The target was a HotDog ACOT-type domain-containing protein from Bifidobacterium, and the sequence used may be one domain of it. Its binding site lay across a stretch of β-sheet and the neighbouring surface.

Target sequence: MTESIYKVHIGDFFVEPRMLNHLRITHGGAMIRECDSALGLLAEKYVNGRVLTVSIRDFSFKQRTHVGDRIDFEVTMIATSTHTMTFYVNVLMLGFGRQPVTVGEGVFVFIAVDENFNPSPVPALEVHSSDQEKFIRAVRKRYGLSLDDVAAA

The binder was a 124-residue nanobody (VHH) with this starting sequence: QVQLQESGGGLEQAGDSLRLSCAASGLTFSVVLEGWFRQAPGKEREFVAYISLLDDKKYYTNSVKGRFTISRDNAKNTVYLQMNSLKPEDTAVYYCARLELRRRGGVDEPIYYWGQGTQVTVSS

The predicted pose of the binder on its target:
């Protein structure tokens, strides 16, 4: 049974000065780079192999962040193909004693490759609960992705 | 459907340089990676170099690092492989490769395309 990637947390870091633009607001590209690095590690574990980022879609920021803000990436695998993995990312700002706040979101696509950069197999997405199924369907609908093959096992 | 055409192959002496070109034509979708593979007689096709169009990151197989350089001219829709300090072991048919994303049924699918190949021969 492949482990489920449903609302898995792969971040948990503080915004650093090197990530700011000249207005002392987190640079969007720096946040995307942090997210890509953390997701790459997760994807490598999932396929037990090398991966490459092939798409970053509709990444948007809903709130500005500043040095000292605590950031977490909550990720869900929403689709797989023979050689690709699609992740939805919810960028959270964590507050002391408060509910996390979404400050951004986006979709990343990775491809699995072997040591010679030939495409390699990706384990098929497994849906293990109705909550996971509903979440994946809602996200796929929002991003214009197929709703086929989304059913709890 | 994209068509890839390699050019620039030939016969060279060890230590010489050669530049391969791959021009793309036809229907193109979201291009992700462009690069080069090679196949020597009796061997499997092996990766040589890729360039990511997402972030311009370049990847090389170990045996060519420091000798080969991949680059792209977006205006000409052409990818290049500059091959310096050629060795007899570089003798192979070089294939241009392209990964595109195709939207099908609301889902992006990766599809690989290959050129016909160009021969590179390096003599001692």
């Amino acid at each position: 049974m492949t482990e489920s990637i449903y609302k898995v947390h792969i971040g948990d870091f503080f915004v650093e000065p090197r990530m700011l633009n000249h207005l002392r607001i987190t640079h969007g590209g720096a946040m995307i780079r942090e997210c890509d690095s953390a997701l790459g590690l997760l994807a490598e574990k999932y396929v037990n192999g090398r991966v490459l980022t092939v798409s970053i879609r509709d990444f948007s920021f809903k709130q500005r962040t500043h040095v000292g803000d605590r950031i977490d990436f909550e990720v869900t695998m929403i689709a797989t193909s023979t050689h690709t993995m699609t992740f939805y990312v919810n960028v959270l700002m964590l507050g002391f004693g408060r509910q996390p706040v979404t400050v951004g979101e986006g979709v990343f696509v990775f491809i699995a490759v072997d040591e010679n950069f030939n495409p390699s197999p990706v384990p098929a997405l497994e849906v293990h609960s109705s909550d996971q199924e509903k979440f994946i369907r809602a996200v796929r609908k929002r991003y214009g992705l197929s709703l086929d093959d989304v059913a709890a096992a | 459907q994209v068509q890839l055409q390699e050019s620039g192959g030939g016969l060279e002496q060890a230590g010489d340089s050669l530049r391969l070109s791959c021009a793309a034509s036809g229907l193109t979708f979201s291009v992700v990676l462009e690069g080069w593979f090679r196949q020597a007689p009796g061997k499997e096709r092996e990766f040589v170099a890729y360039i990511s169009l997402l972030d311009d990151k370049k990847y090389y197989t170990n045996s060519v690092k420091g000798r080969f350089t991949i680059s792209r001219d977006n205006a000409k829709n052409t990818v290049y492989l500059q091959m310096n300090s050629l060795k007899p072991e570089d003798t192979a048919v070089y294939y241009c490769a392209r990964l595109e994303l195709r939207r099908r049924g609301g889902v992006d699918e990766p599809i690989y395309y290959w050129g016909q190949g160009t021969q590179v021969t390096v003599s001692s």

Residues were numbered sequentially along each chain rather than by an antibody scheme. All structures and effects were computational predictions, and none was confirmed by experiment.

In the starting model, binder V32 in CDR1 and L54 in CDR2 covered a target strand, with V32 against V54 and L54 against T53 and I56. Binder F47, Y50 and Y59 surrounded target F117. In CDR3, Y112 rested on target P119, and D108 formed a salt bridge with target R57, which also lay near the like charge of binder R103. Each trial modified the parent sequence, meaning the best design up to that point.

In trial 1, the D55K/D108Y form of the binder was predicted to grip the target about as tightly as the parent sequence. Binder D55 in CDR2 had made no consistent contact, whereas replacing D108 removed the charge that paired with target R57. The variant could not be placed reliably on the target, so any compensation for that loss went unexplained. Neither substitution was retained.

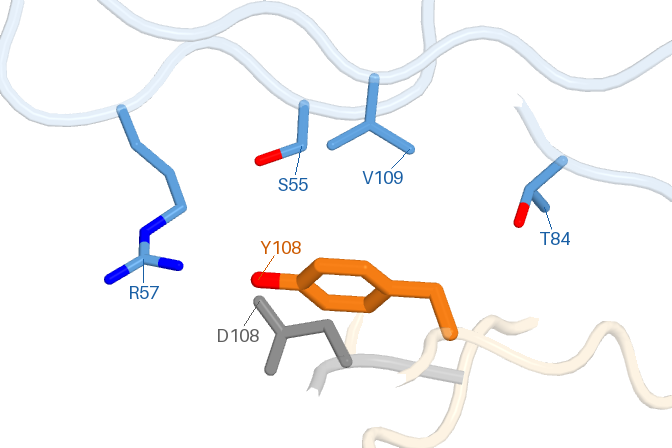
Binder D108Y is shown with target S55, R57, T84 and V109, with the old side chain in gray, the new one in orange and target residues in blue. Dashes in these pictures mark polar contacts in a single prediction; the text counts only contacts that most of the models share.

In trial 2, the D108S variant was predicted to be the weaker binder versus the parent sequence and was discarded. Its pose was uncertain, but serine is short and neutral. It probably gave up the salt bridge to target R57 while offering little surface in return, unlike a larger residue such as tyrosine.

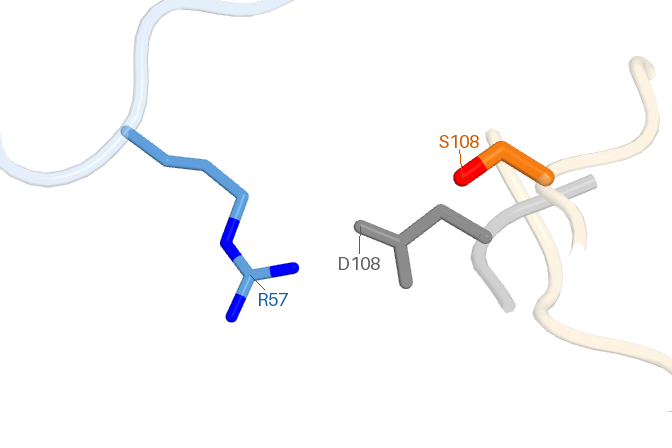
Binder D108S is shown beside target R57.

In trial 3, the CDR1 substitution L33E weakened predicted binding and was not kept. Binder L33 had only grazed target L52, and no dependable geometry emerged for the glutamate. A carboxylate beside this nonpolar residue may have had to shed water without gaining a charged partner.

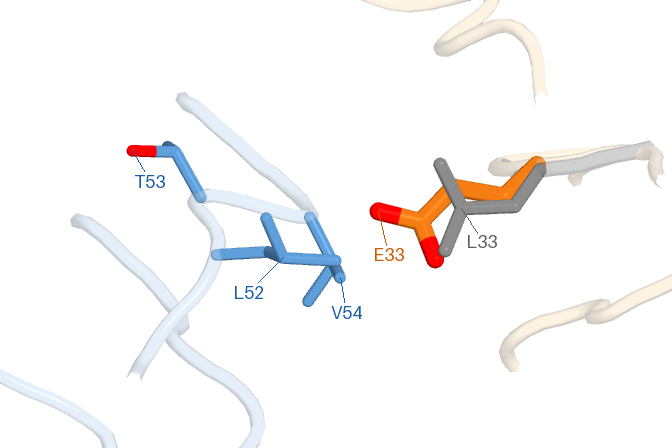
Binder L33E is overlaid on the earlier design's pose, with target L52, T53 and V54.

For the Y59L variant in trial 4, the computed strength of binding shrank, and the parent sequence stood. The CDR2 tyrosine had lain against target L52 and F117. The new contacts could not be established, but leucine's shorter reach and lack of a flat ring suggested that hydrophobicity alone was insufficient here.

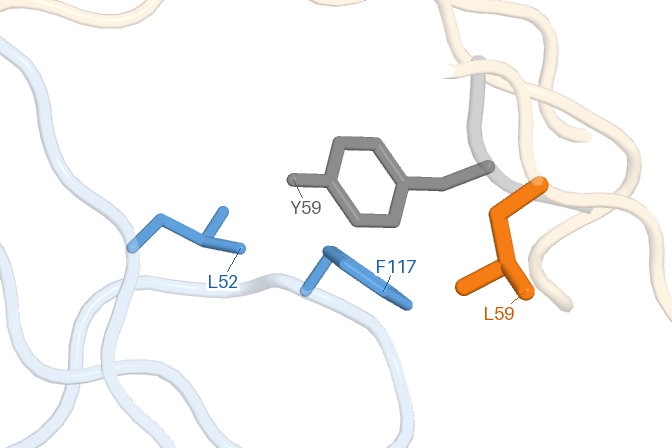
Binder Y59L is shown with target L52 and F117.

The L54I/D108Y/P110L variant in trial 5 was expected to show weaker binding than the parent sequence and was set aside. It altered the CDR2 leucine on target T53 and I56, the aspartate paired with target R57, and a CDR3 proline that brushed target T84. Without a trustworthy model of the complex, the decline could not be assigned to any one substitution.

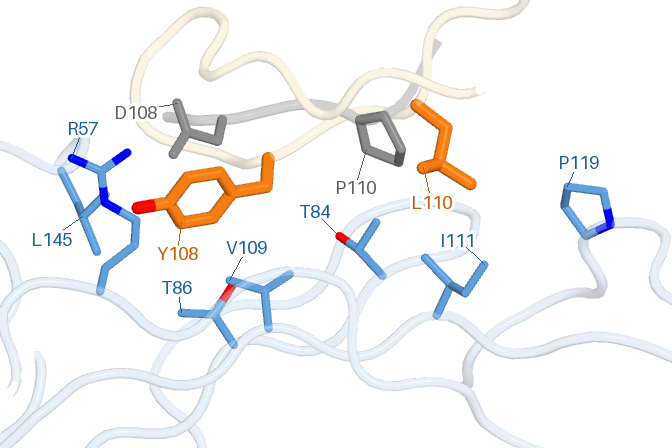
Binder D108Y/P110L is shown with target R57, T84, T86, V109, I111, P119 and L145.

In trial 6, the Y50H/G105R/Y112V form was modelled as gripping the target less tightly and was also dropped. Binder Y50 and Y112 had covered target F117 and P119, respectively, while G105 in CDR3 had lain just within reach of target S146. Reduced aromatic packing or a bulky charge in place of a flexible glycine could have been responsible, but the variant's placement was too uncertain to tell.

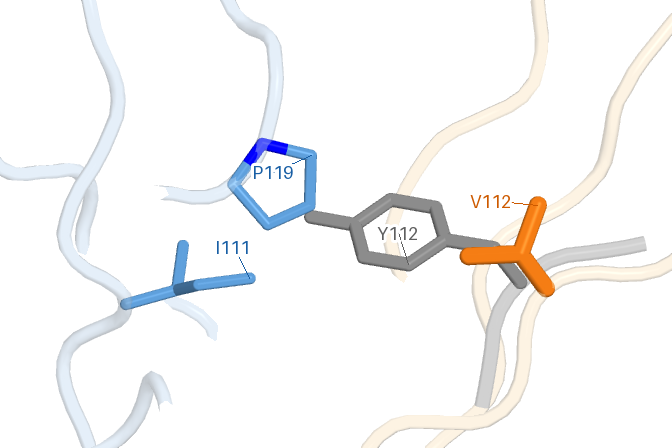
Binder Y112V is shown with target I111 and P119.

In trial 7, the K57R/D108Y/P110L variant was predicted to be the stronger binder versus the parent sequence, which it replaced. Binder Y108 exchanged the salt bridge for a hydrogen bond to target R57, packed against target R57, T86, V109 and L145, and made backbone hydrogen bonds with target S81 and T84. Where the proline had only skimmed target T84, binder L110 settled against target I111 and P119. Binder L101 also gained contact with target V109. In CDR2, K57 had lacked a steady partner, and the arginine replacing it lightly touched target D36.

The gain plausibly came from CDR3 covering more nonpolar surface while keeping a polar link to target R57. However, D108Y/P110L had fared worse alongside L54I in trial 5. The accompanying substitution therefore mattered, and credit belonged to the combination.

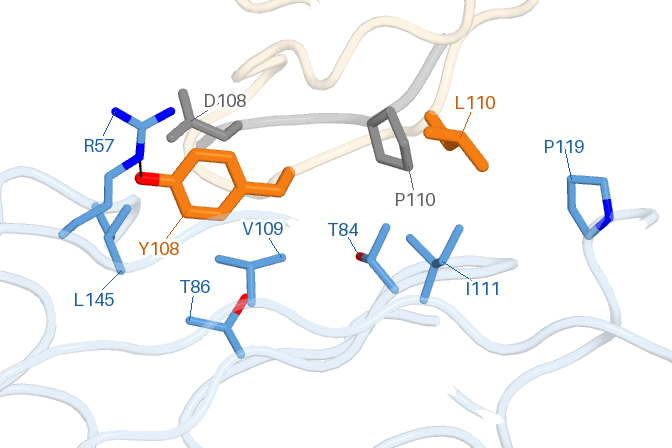
Binder D108Y/P110L is shown among target R57, T84, T86, V109, I111, P119 and L145.

In trial 8, the triple substitution V32E/Y59I/V107L weakened modelled binding and was rejected. Binder V32 had rested on target V54, Y59 on target L52 and F117, and V107 marginally on target A79. No reliable pose was obtained. Adding an acid beside the nonpolar strand and removing the Y59 ring echoed trials 3 and 4, although neither effect was isolated here.

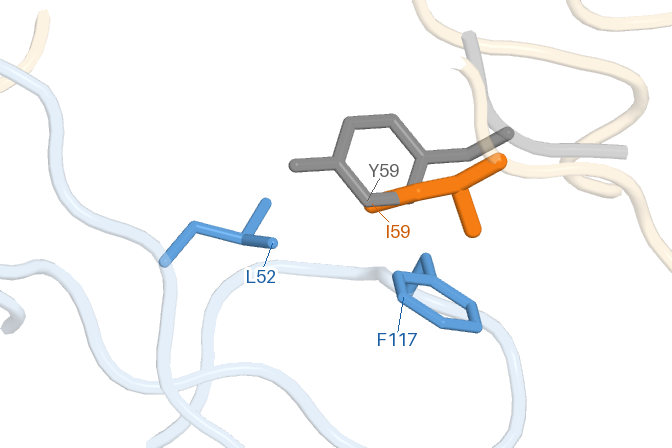
Binder Y59I is shown with target L52 and F117.

For the L101E variant in trial 9, the predicted strength of binding shrank sharply, so leucine was retained. This CDR3 residue had sat against target V54 and V109. The glutamate's position was unresolved, but valines cannot offset a charge, and the loss probably reflected both forfeited packing and the cost of burying a carboxylate.

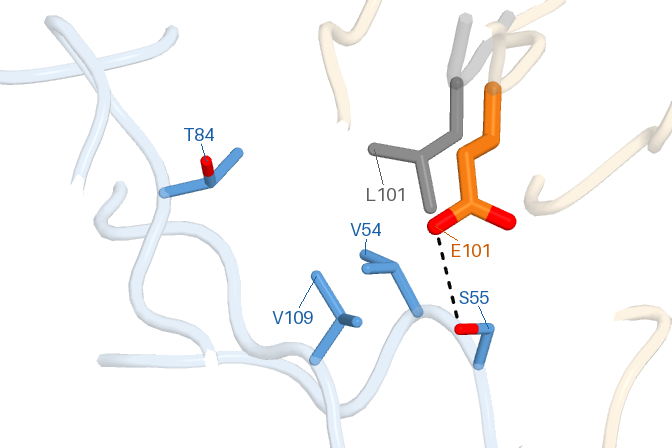
Binder L101E is shown with target V54, S55, T84 and V109.

The D55F variant in trial 10 was expected to show stronger binding than the parent sequence and was carried forward. The CDR2 aspartate had made no lasting contact, whereas phenylalanine reached target I32, R33 and D36 on a helix and I56 on the adjacent strand. An aromatic ring can pack against the carbon portions of charged side chains as well as against isoleucines, and it apparently made use of a surface that aspartate had left uncovered.

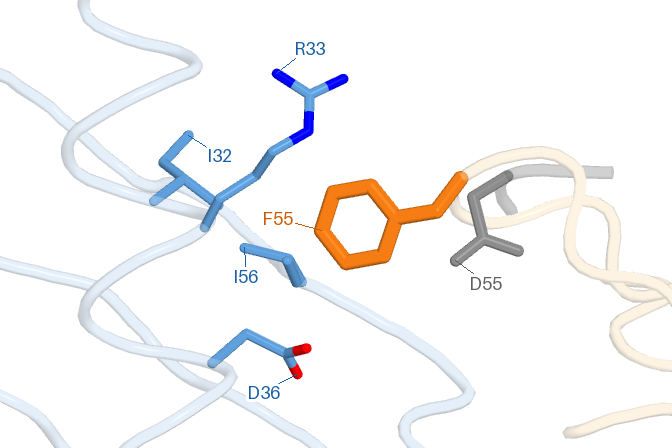
Binder D55F is shown with target I32, R33, D36 and I56.

In trial 11, the R103L form was predicted to grip the target far more tightly and became the parent sequence. The CDR3 arginine had been hydrogen-bonded to the backbone of target Y143, and leucine instead lay against target L145. Binder Y108 traded its backbone hydrogen bond with target T84 for packing, and binder L101 lost contact with target V54. These exchanges alone did not readily explain so large a gain. Removing a positive charge may have helped, since binder R103 had been close to target R57 in the starting model.

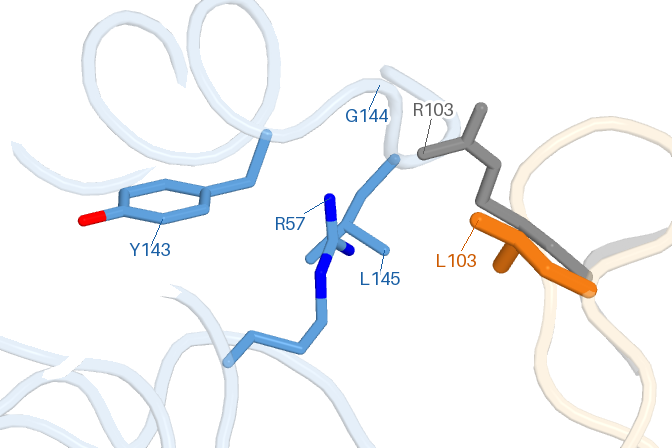
Binder R103L is shown with target R57, Y143, G144 and L145.

In trial 12, the S30N/D56G variant was computed to be about as good a binder as the parent sequence and was not adopted. Binder S30 in CDR1 had no stable contact, and asparagine only grazed target S55. Binder position 56 in CDR2 remained unengaged as either aspartate or glycine, consistent with both positions being peripheral.

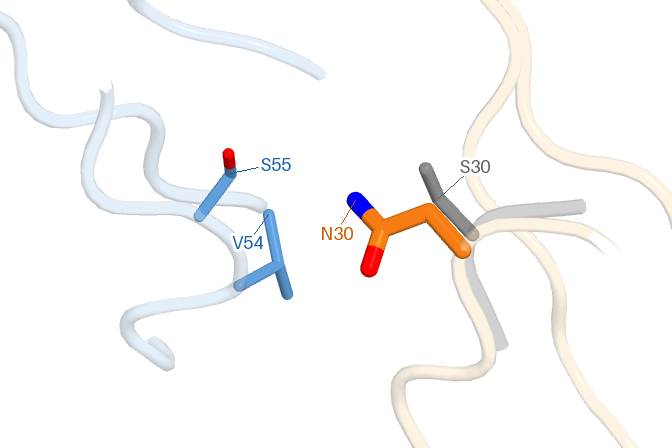
Binder S30N is shown with target V54 and S55.

In trial 13, the CDR3 substitution V107T left predicted binding essentially as it was, and valine stayed. Both side chains made only glancing contact with target S81 and S146. Threonine resembles valine in size and branching, and its hydroxyl apparently added little at this edge of the interface.

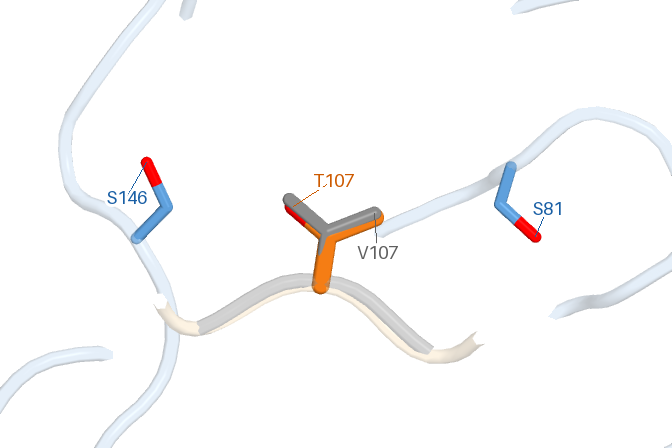
Binder V107T is shown with target S81 and S146.

For the V32W/L103N/Y108S variant in trial 14, the modelled strength of binding fell steeply, and the parent sequence was kept. Binder V32 had contacted target V54, and L103 had contacted target L145. Binder Y108 had hydrogen-bonded to target R57 and S81 while covering T84, V109 and L145. The variant had no dependable pose. Small polar residues probably stripped packing from CDR3, and tryptophan may have crowded the strand, but these effects could not be separated.

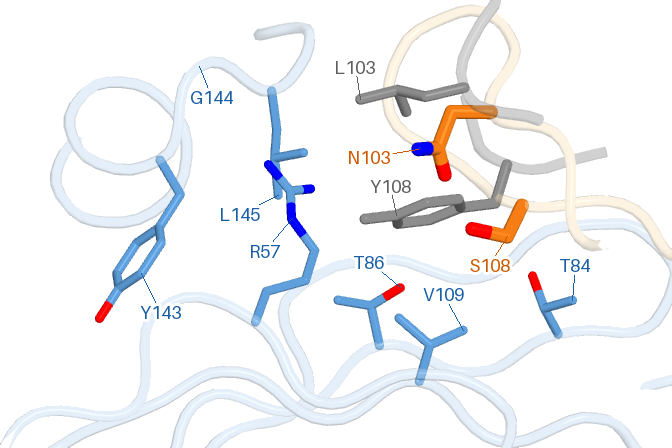
Binder L103N/Y108S is shown with target R57, T84, T86, V109, Y143, G144 and L145.

The L54I/Y112Q variant in trial 15 was expected to show stronger binding than the parent sequence and succeeded it. Binder I54 kept the leucine's contacts with target T53, V54 and S55 but not I56. Binder Q112 lost the tyrosine's hydrogen bond to the backbone of target F117 and only brushed target P119. Elsewhere, binder L101 regained target V54, while L103 ceased to pack against target L145. The contacts did not clearly explain the gain, and neither substitution was tested alone. Since L54I had also appeared in trial 5, it could not be called favorable in itself.

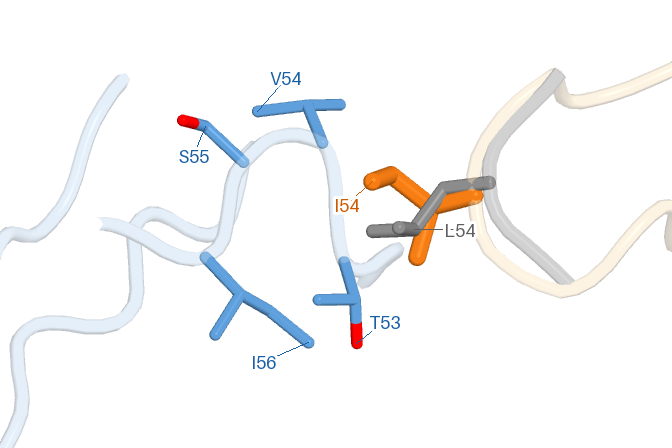
Binder L54I is shown with target T53, V54, S55 and I56.

In trial 16, the K58T form was predicted to grip the target about as tightly as the parent sequence, which remained unchanged. Neither lysine nor threonine at this CDR2 position engaged the target consistently. Binder Y108 lost its packing against target T84 at no evident cost.

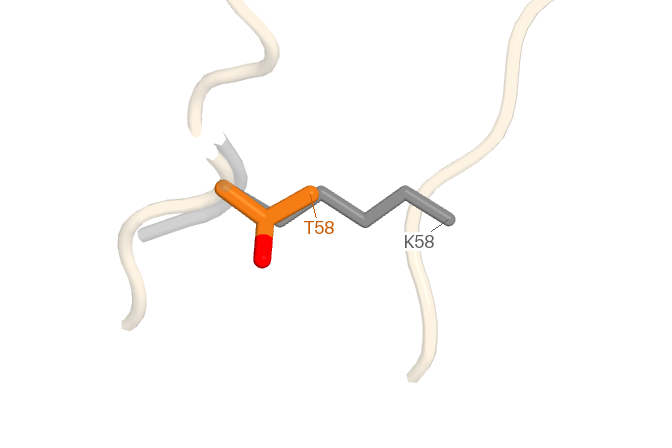
Binder K58T is shown with no target residue near enough to be drawn.

The best design overall came from trial 15 and carried L54I/D55F/K57R/R103L/D108Y/P110L/Y112Q. Its interface was modelled with confidence, and its predicted binding was far stronger than that of the starting design.

Final sequence: QVQLQESGGGLEQAGDSLRLSCAASGLTFSVVLEGWFRQAPGKEREFVAYISLIFDRKYYTNSVKGRFTISRDNAKNTVYLQMNSLKPEDTAVYYCARLELRLRGGVYELIQYWGQGTQVTVSS

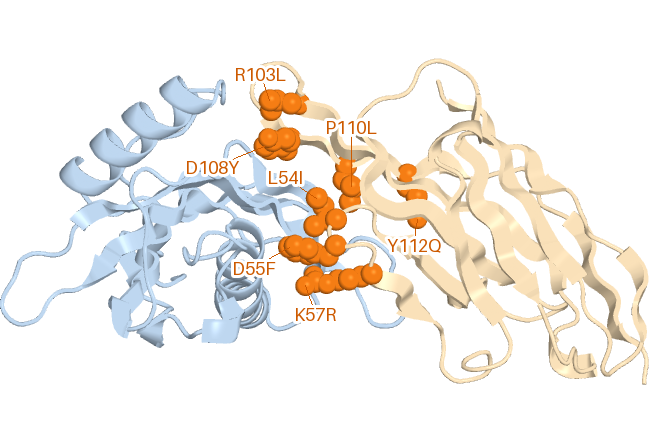
The whole final complex is shown with the target in pale blue, the binder in pale orange and the side chains that differ from the start as orange spheres.

Taken together, the predictions favored broad nonpolar coverage of this target, supported by polar links. Along the target strand from L52 to S55, the favored design placed aliphatic side chains at binder positions 32, 33, 54 and 101, with L101 also reaching target V109. Binder aromatics F37, F47, Y50 and Y59 enclosed target F117, and a phenylalanine at binder position 55 extended the interface onto the helix. In CDR3, leucine was strongly preferred to arginine at position 103. Binder Y108, L110 and R57 were favored as a set: the tyrosine combined packing with a hydrogen bond to target R57, the leucine covered target H83, I111 and P119, and the arginine formed a salt bridge with target D36 in the final model.

The predictions disfavored acidic residues facing nonpolar surface, at binder position 33 and especially 101, as well as an aliphatic replacement for Y59 and a small polar residue at 108. The substitutions tried at binder positions 30, 56, 58 and 107 made little difference to predicted binding.